Substitutions in a minibinder designed against a MOSC domain-containing protein

The target was a MOSC domain-containing protein from Chloroflexota, possibly a single domain of it, with the sequence: MTGVMWCKIKFVIQFWNHGGVNMADSQAGVIVSLRKNVGSREPMEVVDQMIVIKDEGIEGDRHRKASVNQQYSEVASVSARAKRQILLMDRETLHKFDLADGQIRENVTVEGLKFLGIKQGDRLQLGDDVILEITGLCDPCPRMDEIRDGLRDELEGQRGLLAYSEMGGMVKVGDQIKLI

The starting design was a helical minibinder of 93 residues: SRRRRRRRLVRRMRRRLEEVMEEIEITLDELMPEAPEEIRRAMLRNVRQPMAEVAQAFAQGEPLTEEQRQDAQAFMNADAEAAQLLQALLALQ

Predicted complex (target, then binder):
């Protein structure tokens, strides 16, 4: 028998027994604030609603269009910029580190949806029409230390989710956000 | 140096976890092709969420809870590279 395969199946089974399979549909959250990045080091523009444009990001946001570059160059910098259209952050983590909504320059602030464990390839539905594909975790940058010394290290692994705009539409404060 | 080494190990642990989860997903597709996709996703997420908490506790230099130690041990039992990484992280505690 392939011992490597058995070890990995046992791994999954052990977590099944920790509380059973959790079908987490109750983990839908709510969008509590929205903002656009209108320029480097400029204050974020807080809005009550915004338009997500398929493949391009948020209308009026400076990260718009970074991801629609379809040159089949294997240049990692082009691909990385293409994956940074929208930044989402959970309010629970902001509060854990004594940060205000938008202080780390996220576009979408979320409450009630557990972010730990969400990974690249997962999809979020925002309101009725918008679908985002998660492209990865956002790495804390040195600018986090400008907010508070040591914050960069504190936010490691918890600095929010980067996303690509798979389907566009209107997003409003108060809309449901859910993992699909 | 100790903090820098810890950060490198946590990044390697996260990367290795995703590699293992991808192997499991492929294996589950082969062994259980008729299983509902919702169940397979839930099984994988049920592993990812606790393991993400373990990785975050290591990243913050926090001691693992008893449950997190059991989860870490499960990962170490499942994968030899994970065993080496997590043993090194535990030694830094």
């Amino acid at each position: 028998m392939t011992g490597v395969m058995w070890c990995k199946i046992k791994f999954v089974i052990q977590f099944w027994n920790h509380g059973g399979v959790n079908m987490a549909d109750s983990q839908a959250g709510v969008i509590v604030s929205l903002r656009k990045n209108v320029g480097s080091r400029e204050p974020m523009e807080v809005v009550d609603q915004m338009i997500v444009i398929k493949d391009e990001g948020i209308e009026g946001d400076r990260h718009r269009k970074a991801s629609v570059n379809q040159q089949y160059s294997e240049v990692a910098s082009v691909s990385a910029r293409a994956k940074r259209q929208i930044l989402l952050m959970d309010r629970e983590t902001l509060h854990k580190f004594d940060l205000a909504d938008g202080q780390i320059r996220e576009n979408v602030t979320v409450e009630g949806l557990k972010f730990l464990g969400i990974k690249q390839g997962d999809r979020l539905q925002l309101g009725d029409d918008v679908i985002l594909e998660i492209t990865g975790l956002c790495d804390p940058c040195p600018r986090m230390d400008e907010i508070r010394d040591g914050l960069r290290d504190e936010l490691e692994g918890q600095r929010g989710l980067l996303a690509y705009s798979e389907m566009g539409g209107m997003v409003k404060v108060g809309d449901q956000i859910k993992l699909i | 140096s100790r903090r820098r080494r810890r950060r490198r190990l946590v990044r390697r642990m996260r990367r290795r976890l995703e590699e293992v989860m991808e192997e499991i997903e492929i294996t589950l597709d082969e062994l259980m092709p008729e299983a509902p996709e919702e169940i397979r996703r839930a099984m994988l997420r049920n592993v990812r969420q606790p393991m993400a908490e373990v990785a975050q506790a290591f990243a913050q230099g926090e001691p693992l809870t008893e449950e997190q130690r059991q989860d870490a041990q499960a990962f170490m039992n499942a994968d030899a590279e994970a065993a080496q990484l997590l043993q090194a992280l535990l030694a830094l505690q």

The site had a hydrophobic part and a polar part. The first was a helix near the target's N-terminus, which presented M5, I9, F11, V12, F15 and W16, with the charged K8 among them. The second comprised a target loop running from K114 to Q120 and an acidic stretch containing D153, E154 and E156. In the starting design, the binder's first three helices gathered around the hydrophobic helix, helix 2 also lay along the loop, and the arginines of helix 1 faced the acidic stretch.

All structures and effects on binding described here were computed, and none was measured. Substitutions always refer to the binder. Each mutant was made from and compared with the current lead, which at first was the starting design.

(1) Q56D/D71F was predicted to weaken binding and was not kept. In helix 2, Q56 had hydrogen-bonded to the backbone of target E156 and rested against target G157 and Q158. In helix 3, D71 had touched target F15 and hydrogen-bonded to target H18. The mutant could not be placed reliably on the target, so its contacts were unknown. Aspartate may have been repelled by the acidic stretch, or phenylalanine may have been too large for the space beside target F15.

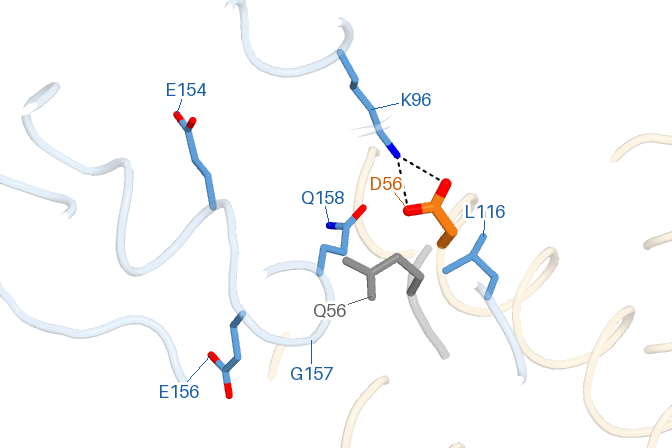
Q56D near target E154, E156, G157 and Q158, with the old side chain in gray, the new one in orange and target residues in blue. Dashes in these pictures mark polar contacts in a single prediction; the text counts only contacts that most of the models share.

(2) I26P/R48Y ranked higher than the starting design and became the current lead. R48, in helix 2, had lain against target K119, bringing like charges together. Tyrosine preserved the contact without the charge, and its ring offered a suitable surface for the lysine's aliphatic chain. Position 26, in helix 1, made no lasting contact as either residue, but the contacts of that helix shifted: binder R14, M21 and I24 gained target L137, V12 and I9, respectively, while binder V20 lost target F11. Relief of repulsion was a plausible cause of the gain, although a contribution from the proline could not be excluded.

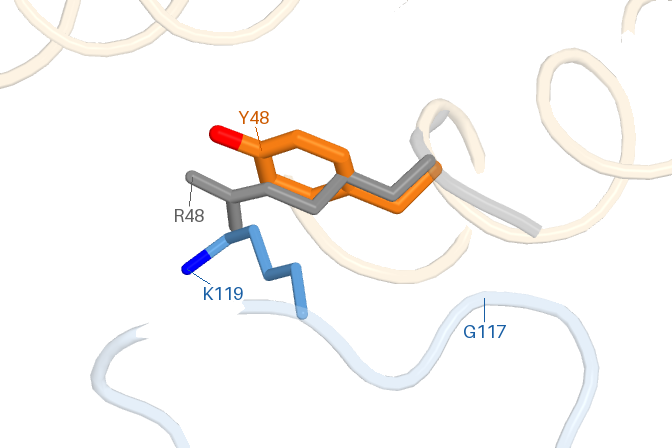
R48Y beside target G117 and K119.

(3) Predicted affinity decreased sharply for R16Q/L28K/Q56E, which gave no dependable model of the complex and was discarded. In helix 1, R16 had stood near the like charge of target K8, so glutamine there might have been expected to help. L28, in the same helix, had only grazed target I9 and V12, but lysine would have brought a charge to that hydrophobic surface. Q56E, like Q56D, put an acid where the amide had bonded to the backbone of target E156. Either new charge could have been responsible.

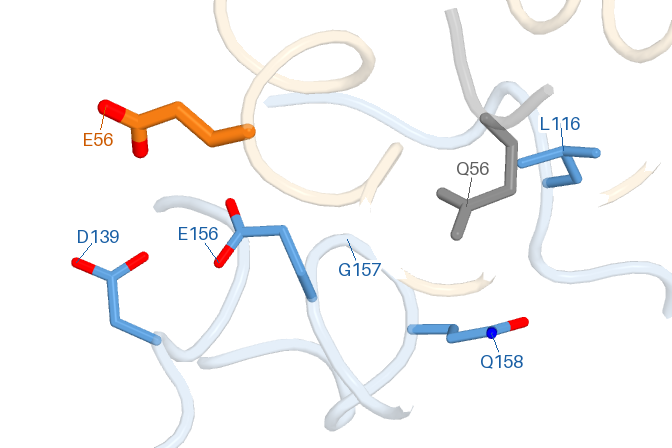
Q56E, laid onto the earlier design's pose, with target D139, E156, G157 and Q158.

(4) T27A was predicted to strengthen binding and was carried forward. The threonine, in helix 1, had touched target M1, M5 and I9, whereas alanine reached only M5. Elsewhere, binder Q49 gained a contact with target K114, while binder I24 and M51 lost theirs with target I9 and F15. The gain belonged to this substitution alone, yet the contacts did not readily explain it. Alanine favors helices more than threonine does and presents no hydroxyl to a nonpolar surface, and either property may have helped.

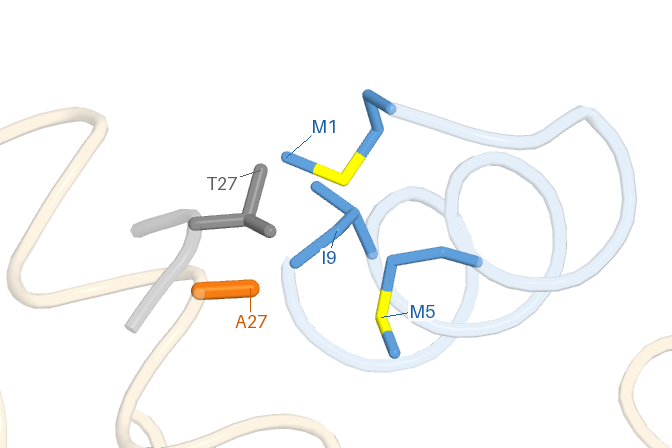
T27A facing target M1, M5 and I9.

(5) A42V/D79N scored far below the current lead and was dropped. A42, in helix 2, had fitted against target W16 and A24, and D79, in the loop after helix 3, had formed a salt bridge with target K8. No trustworthy arrangement emerged for the mutant. The branched valine may have crowded the tryptophan, and the neutral asparagine could not have preserved the ion pair, but the two effects were not separated.

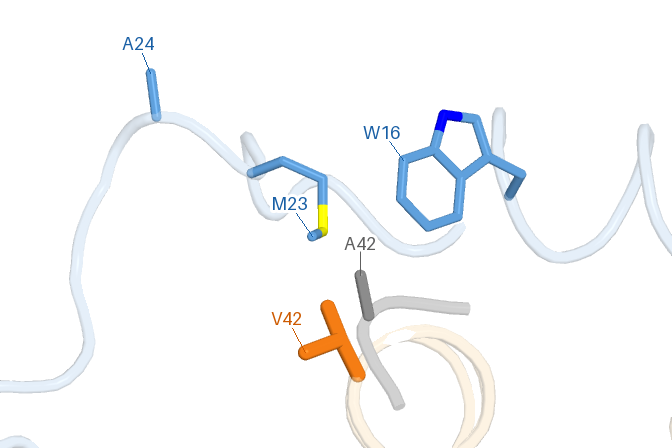
A42V next to target W16, M23 and A24.

(6) V47A/A80P ranked level with the current lead and was not adopted. At position 47 in helix 2, alanine still reached target F11, V12 and F15, as valine had, suggesting that the helix lay close enough for a methyl group to suffice. Position 80, in helix 4, stayed clear of the target. Binder R45 gained a salt bridge with target D122 and binder Q49 lost its contacts with target K114 and L116, with no apparent net effect.

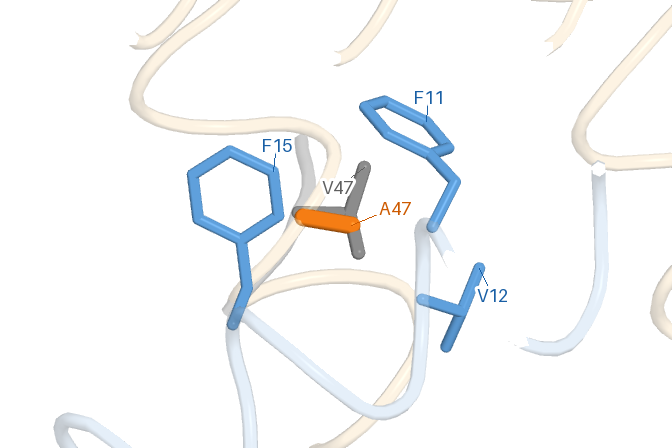
V47A among target F11, V12 and F15.

(7) E22D left predicted affinity essentially unchanged, and the current lead was retained. Neither acid at this helix 1 position engaged the target consistently, so shortening the side chain had little to disturb. The salt bridge between binder R45 and target D122 appeared again, while binder N46 and Q49 lost contact with target F15 and K114.

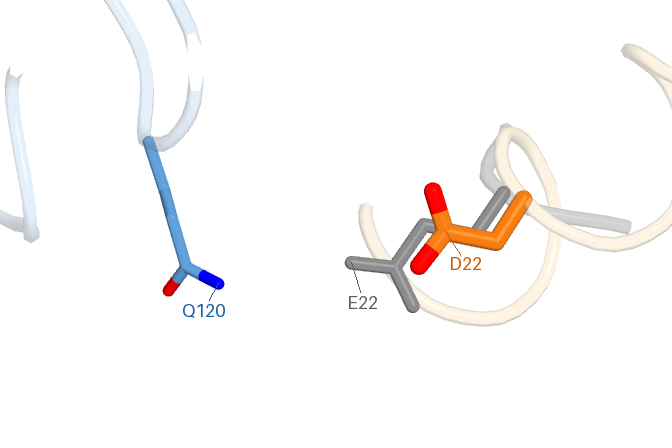
E22D in the vicinity of target Q120.

(8) V47A/Q49E/D71N scored above the current lead and replaced it. In helix 2, Q49 had touched target K114 and hydrogen-bonded to the backbone of target L116; glutamate instead formed a salt bridge with K114 and lay against target G117. A47 kept target V12 and F15 but lost F11. In helix 3, N71 touched target F15 as the aspartate had, now without a charge beside the ring. Helix 1 also engaged further, as binder E18 and E22 hydrogen-bonded to target Q120 and binder R11 reached target D139. Since V47A had been neutral in mutant 6, the new ion pair and the neutralized position 71 were the likelier contributors, though neither was isolated.

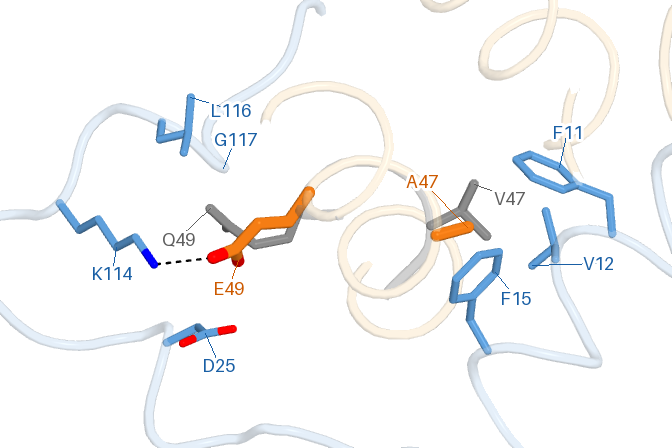
Q49E and V47A with target F11, V12, F15, K114, L116 and G117.

(9) E49A scored about the same as the current lead, so glutamate was kept. Alanine gave up the salt bridge with target K114 and only brushed target G117, while binder R45 gained a contact with target D122. The ion pair therefore appeared dispensable, perhaps because its benefit was offset by the cost of desolvating the charges. This cast doubt on it as the source of the gain in mutant 8.

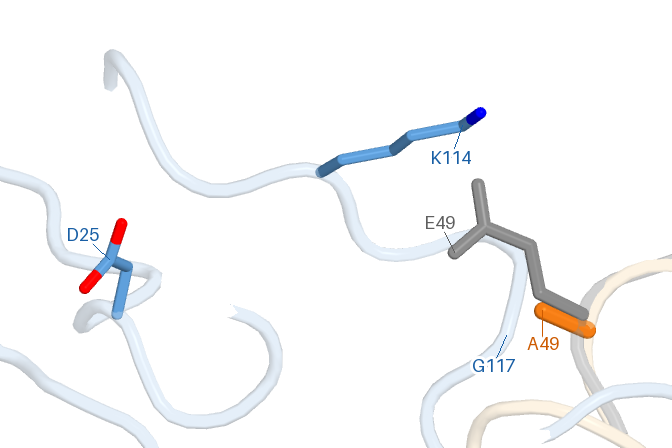
E49A near target D25, K114 and G117.

(10) R11N/E22R, both in helix 1, ranked lower and was set aside. R11 had formed salt bridges with target D139 and E156, despite the nearby positive charge of target R152. The shorter, neutral asparagine managed only a hydrogen bond to E156. R22 scarcely reached target Q120, to which E22 had hydrogen-bonded, and binder E18 lost its bond to that residue as well. Poorer charge pairing with the acidic patch was a likely cause, but the losses at target Q120 may also have mattered.

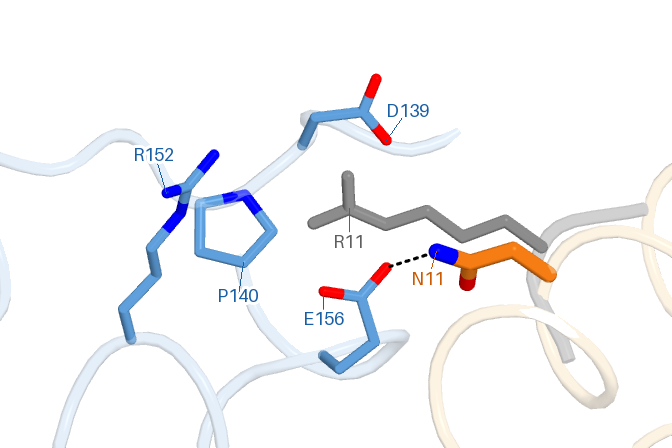
R11N with target D139, P140, R152 and E156.

(11) L44F/E49N/Q60R, all in helix 2, was predicted to weaken binding greatly and was not taken further. F44 settled against target V12, which leucine had hardly reached. N49 exchanged the salt bridge with target K114 for contact with target L116, and R60 lost the glutamine's marginal contact with target Q158. Binder E18 and E22 both lost their hydrogen bonds to target Q120. Given the tolerance of E49A, the missing salt bridge was unlikely to explain so large a drop. The bulkier F44 may instead have displaced helix 1.

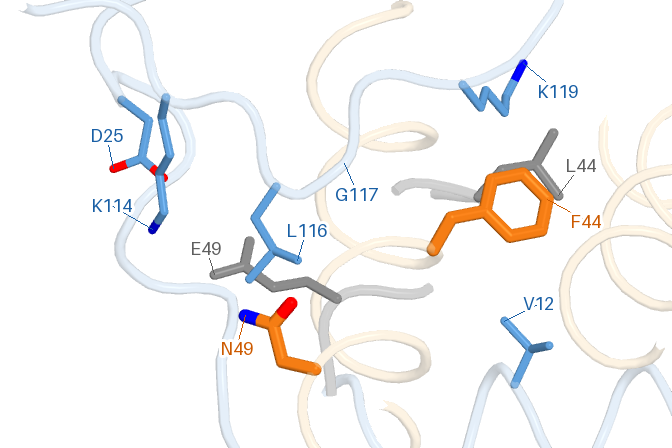
E49N and L44F with target V12, K114, L116, G117 and K119.

(12) With E49F/A78R, predicted affinity decreased steeply, and the current lead stood. F49 lay against target K114 and L116 in place of the salt bridge. In helix 3, A78 had touched target F11, and arginine extended this contact to target C7. Meanwhile, binder M51 lost target F11, binder E53 lost target L116, and binder E18 lost its bond to target Q120. The larger side chains may have disturbed a close fit, and R78 also brought positive charge near target K8.

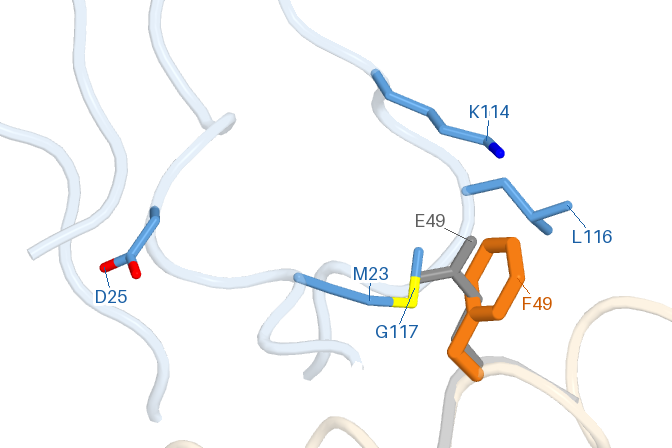
E49F against target K114, L116 and G117.

(13) R41W/A74Y/D79T ranked far lower, yielded no credible complex and was abandoned. R41, in helix 2, had lain at the edge of the interface by target I180. A74, in helix 3, had sat directly against target F11, where there was probably little room for tyrosine. D79T removed the salt bridge with target K8, as D79N had. Both mutants lacking this aspartate thus fared badly, but each also enlarged an interface alanine, so the cause remained ambiguous.

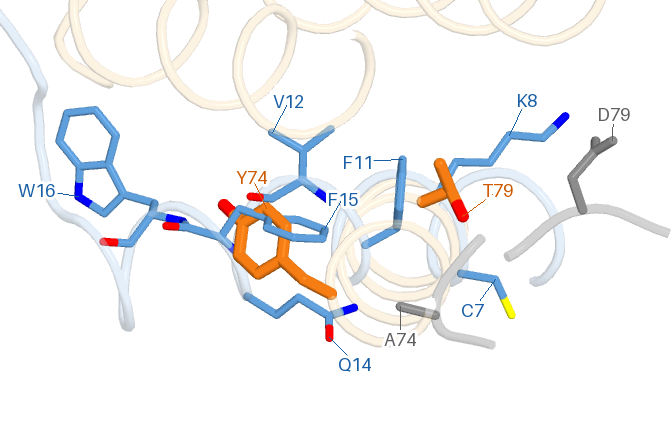
A74Y and D79T, laid onto the earlier design's pose, with target K8, F11 and F15.

(14) Predicted affinity increased with M13F/Q56N, which became the current lead. Position 13, in helix 1, had no persistent target contact before or after. N56 kept target Q158 but gave up target G157 and the hydrogen bond to the backbone of target E156. Binder R45, N46 and A47 gained contacts with target D122, V21 and F11, respectively, while binder R14 lost its salt bridge with target E156. These exchanges did not clearly account for the gain. They did suggest that the backbone hydrogen bond was not essential, and that any harm from Q56D and Q56E had come from their charge.

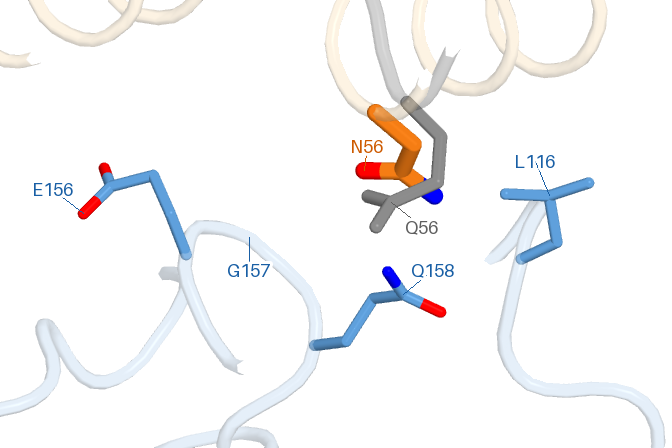
Q56N beside target E156, G157 and Q158.

(15) Q60Y scored below the current lead and was not retained. The glutamine, in helix 2, had only skimmed target F97, E154 and Q158. Tyrosine lay against target E154 and Q158 and hydrogen-bonded to both Q158 and the backbone of target E156, while binder N56 lost its contact with Q158. The ring may have displaced its neighbor or shielded acidic groups from water, but the added contacts gave no clear reason for the decline.

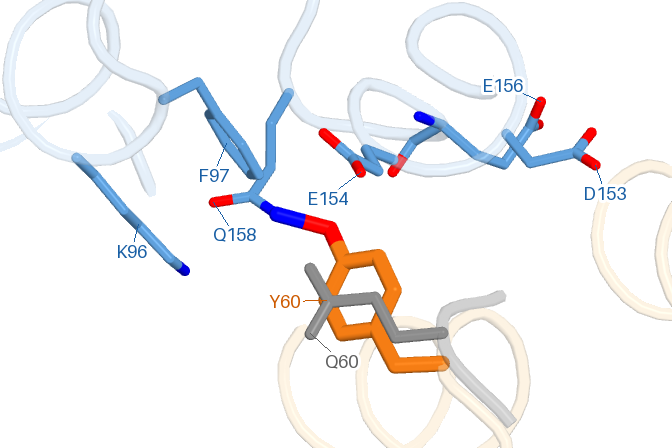
Q60Y with target F97, E154, E156 and Q158.

The best design overall was mutant 14, which carried M13F/I26P/T27A/V47A/R48Y/Q49E/Q56N/D71N. It ranked far higher than the starting design, and its interface was predicted with confidence. Its sequence was: SRRRRRRRLVRRFRRRLEEVMEEIEPALDELMPEAPEEIRRAMLRNAYEPMAEVANAFAQGEPLTEEQRQNAQAFMNADAEAAQLLQALLALQ

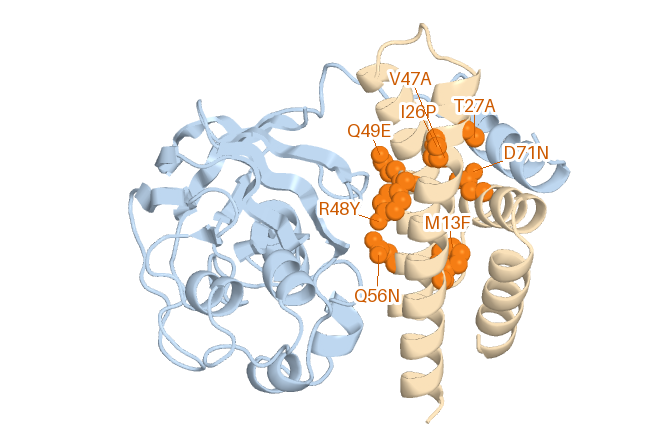
The final complex, with the target in pale blue, the binder in pale orange and the side chains that differ from the start as orange spheres.

Taken together, the predictions favored a close, nonpolar fit around the target's hydrophobic helix. Binder A47, P50, M51, A74, F75 and A78 covered target F11 and F15, binder I39, A42 and M43 met target W16, and binder I24, A27, L28 and L31 lined target M5, I9 and V12. Alanine was preferred to threonine at binder position 27 and was sufficient at 47. Mutants with larger residues at 42, 44, 74 or 78 all ranked far lower, although each carried other substitutions.

Around this core, the predictions favored complementary or neutral side chains: arginines at binder positions 3, 7 and 11 toward target D153, D139 and E156, aspartate at 79 toward target K8, tyrosine at 48 against target K119, and uncharged amides at 56 and 71. Most of these preferences were inferred from combined substitutions or from contacts alone. Binder position 49 accepted glutamate or alanine. The changes to avoid appeared to be an acid at binder position 56, a lysine at 28, loss of the charge at 11 or 79, and added bulk at 60, where tyrosine lowered predicted affinity despite touching more of the target.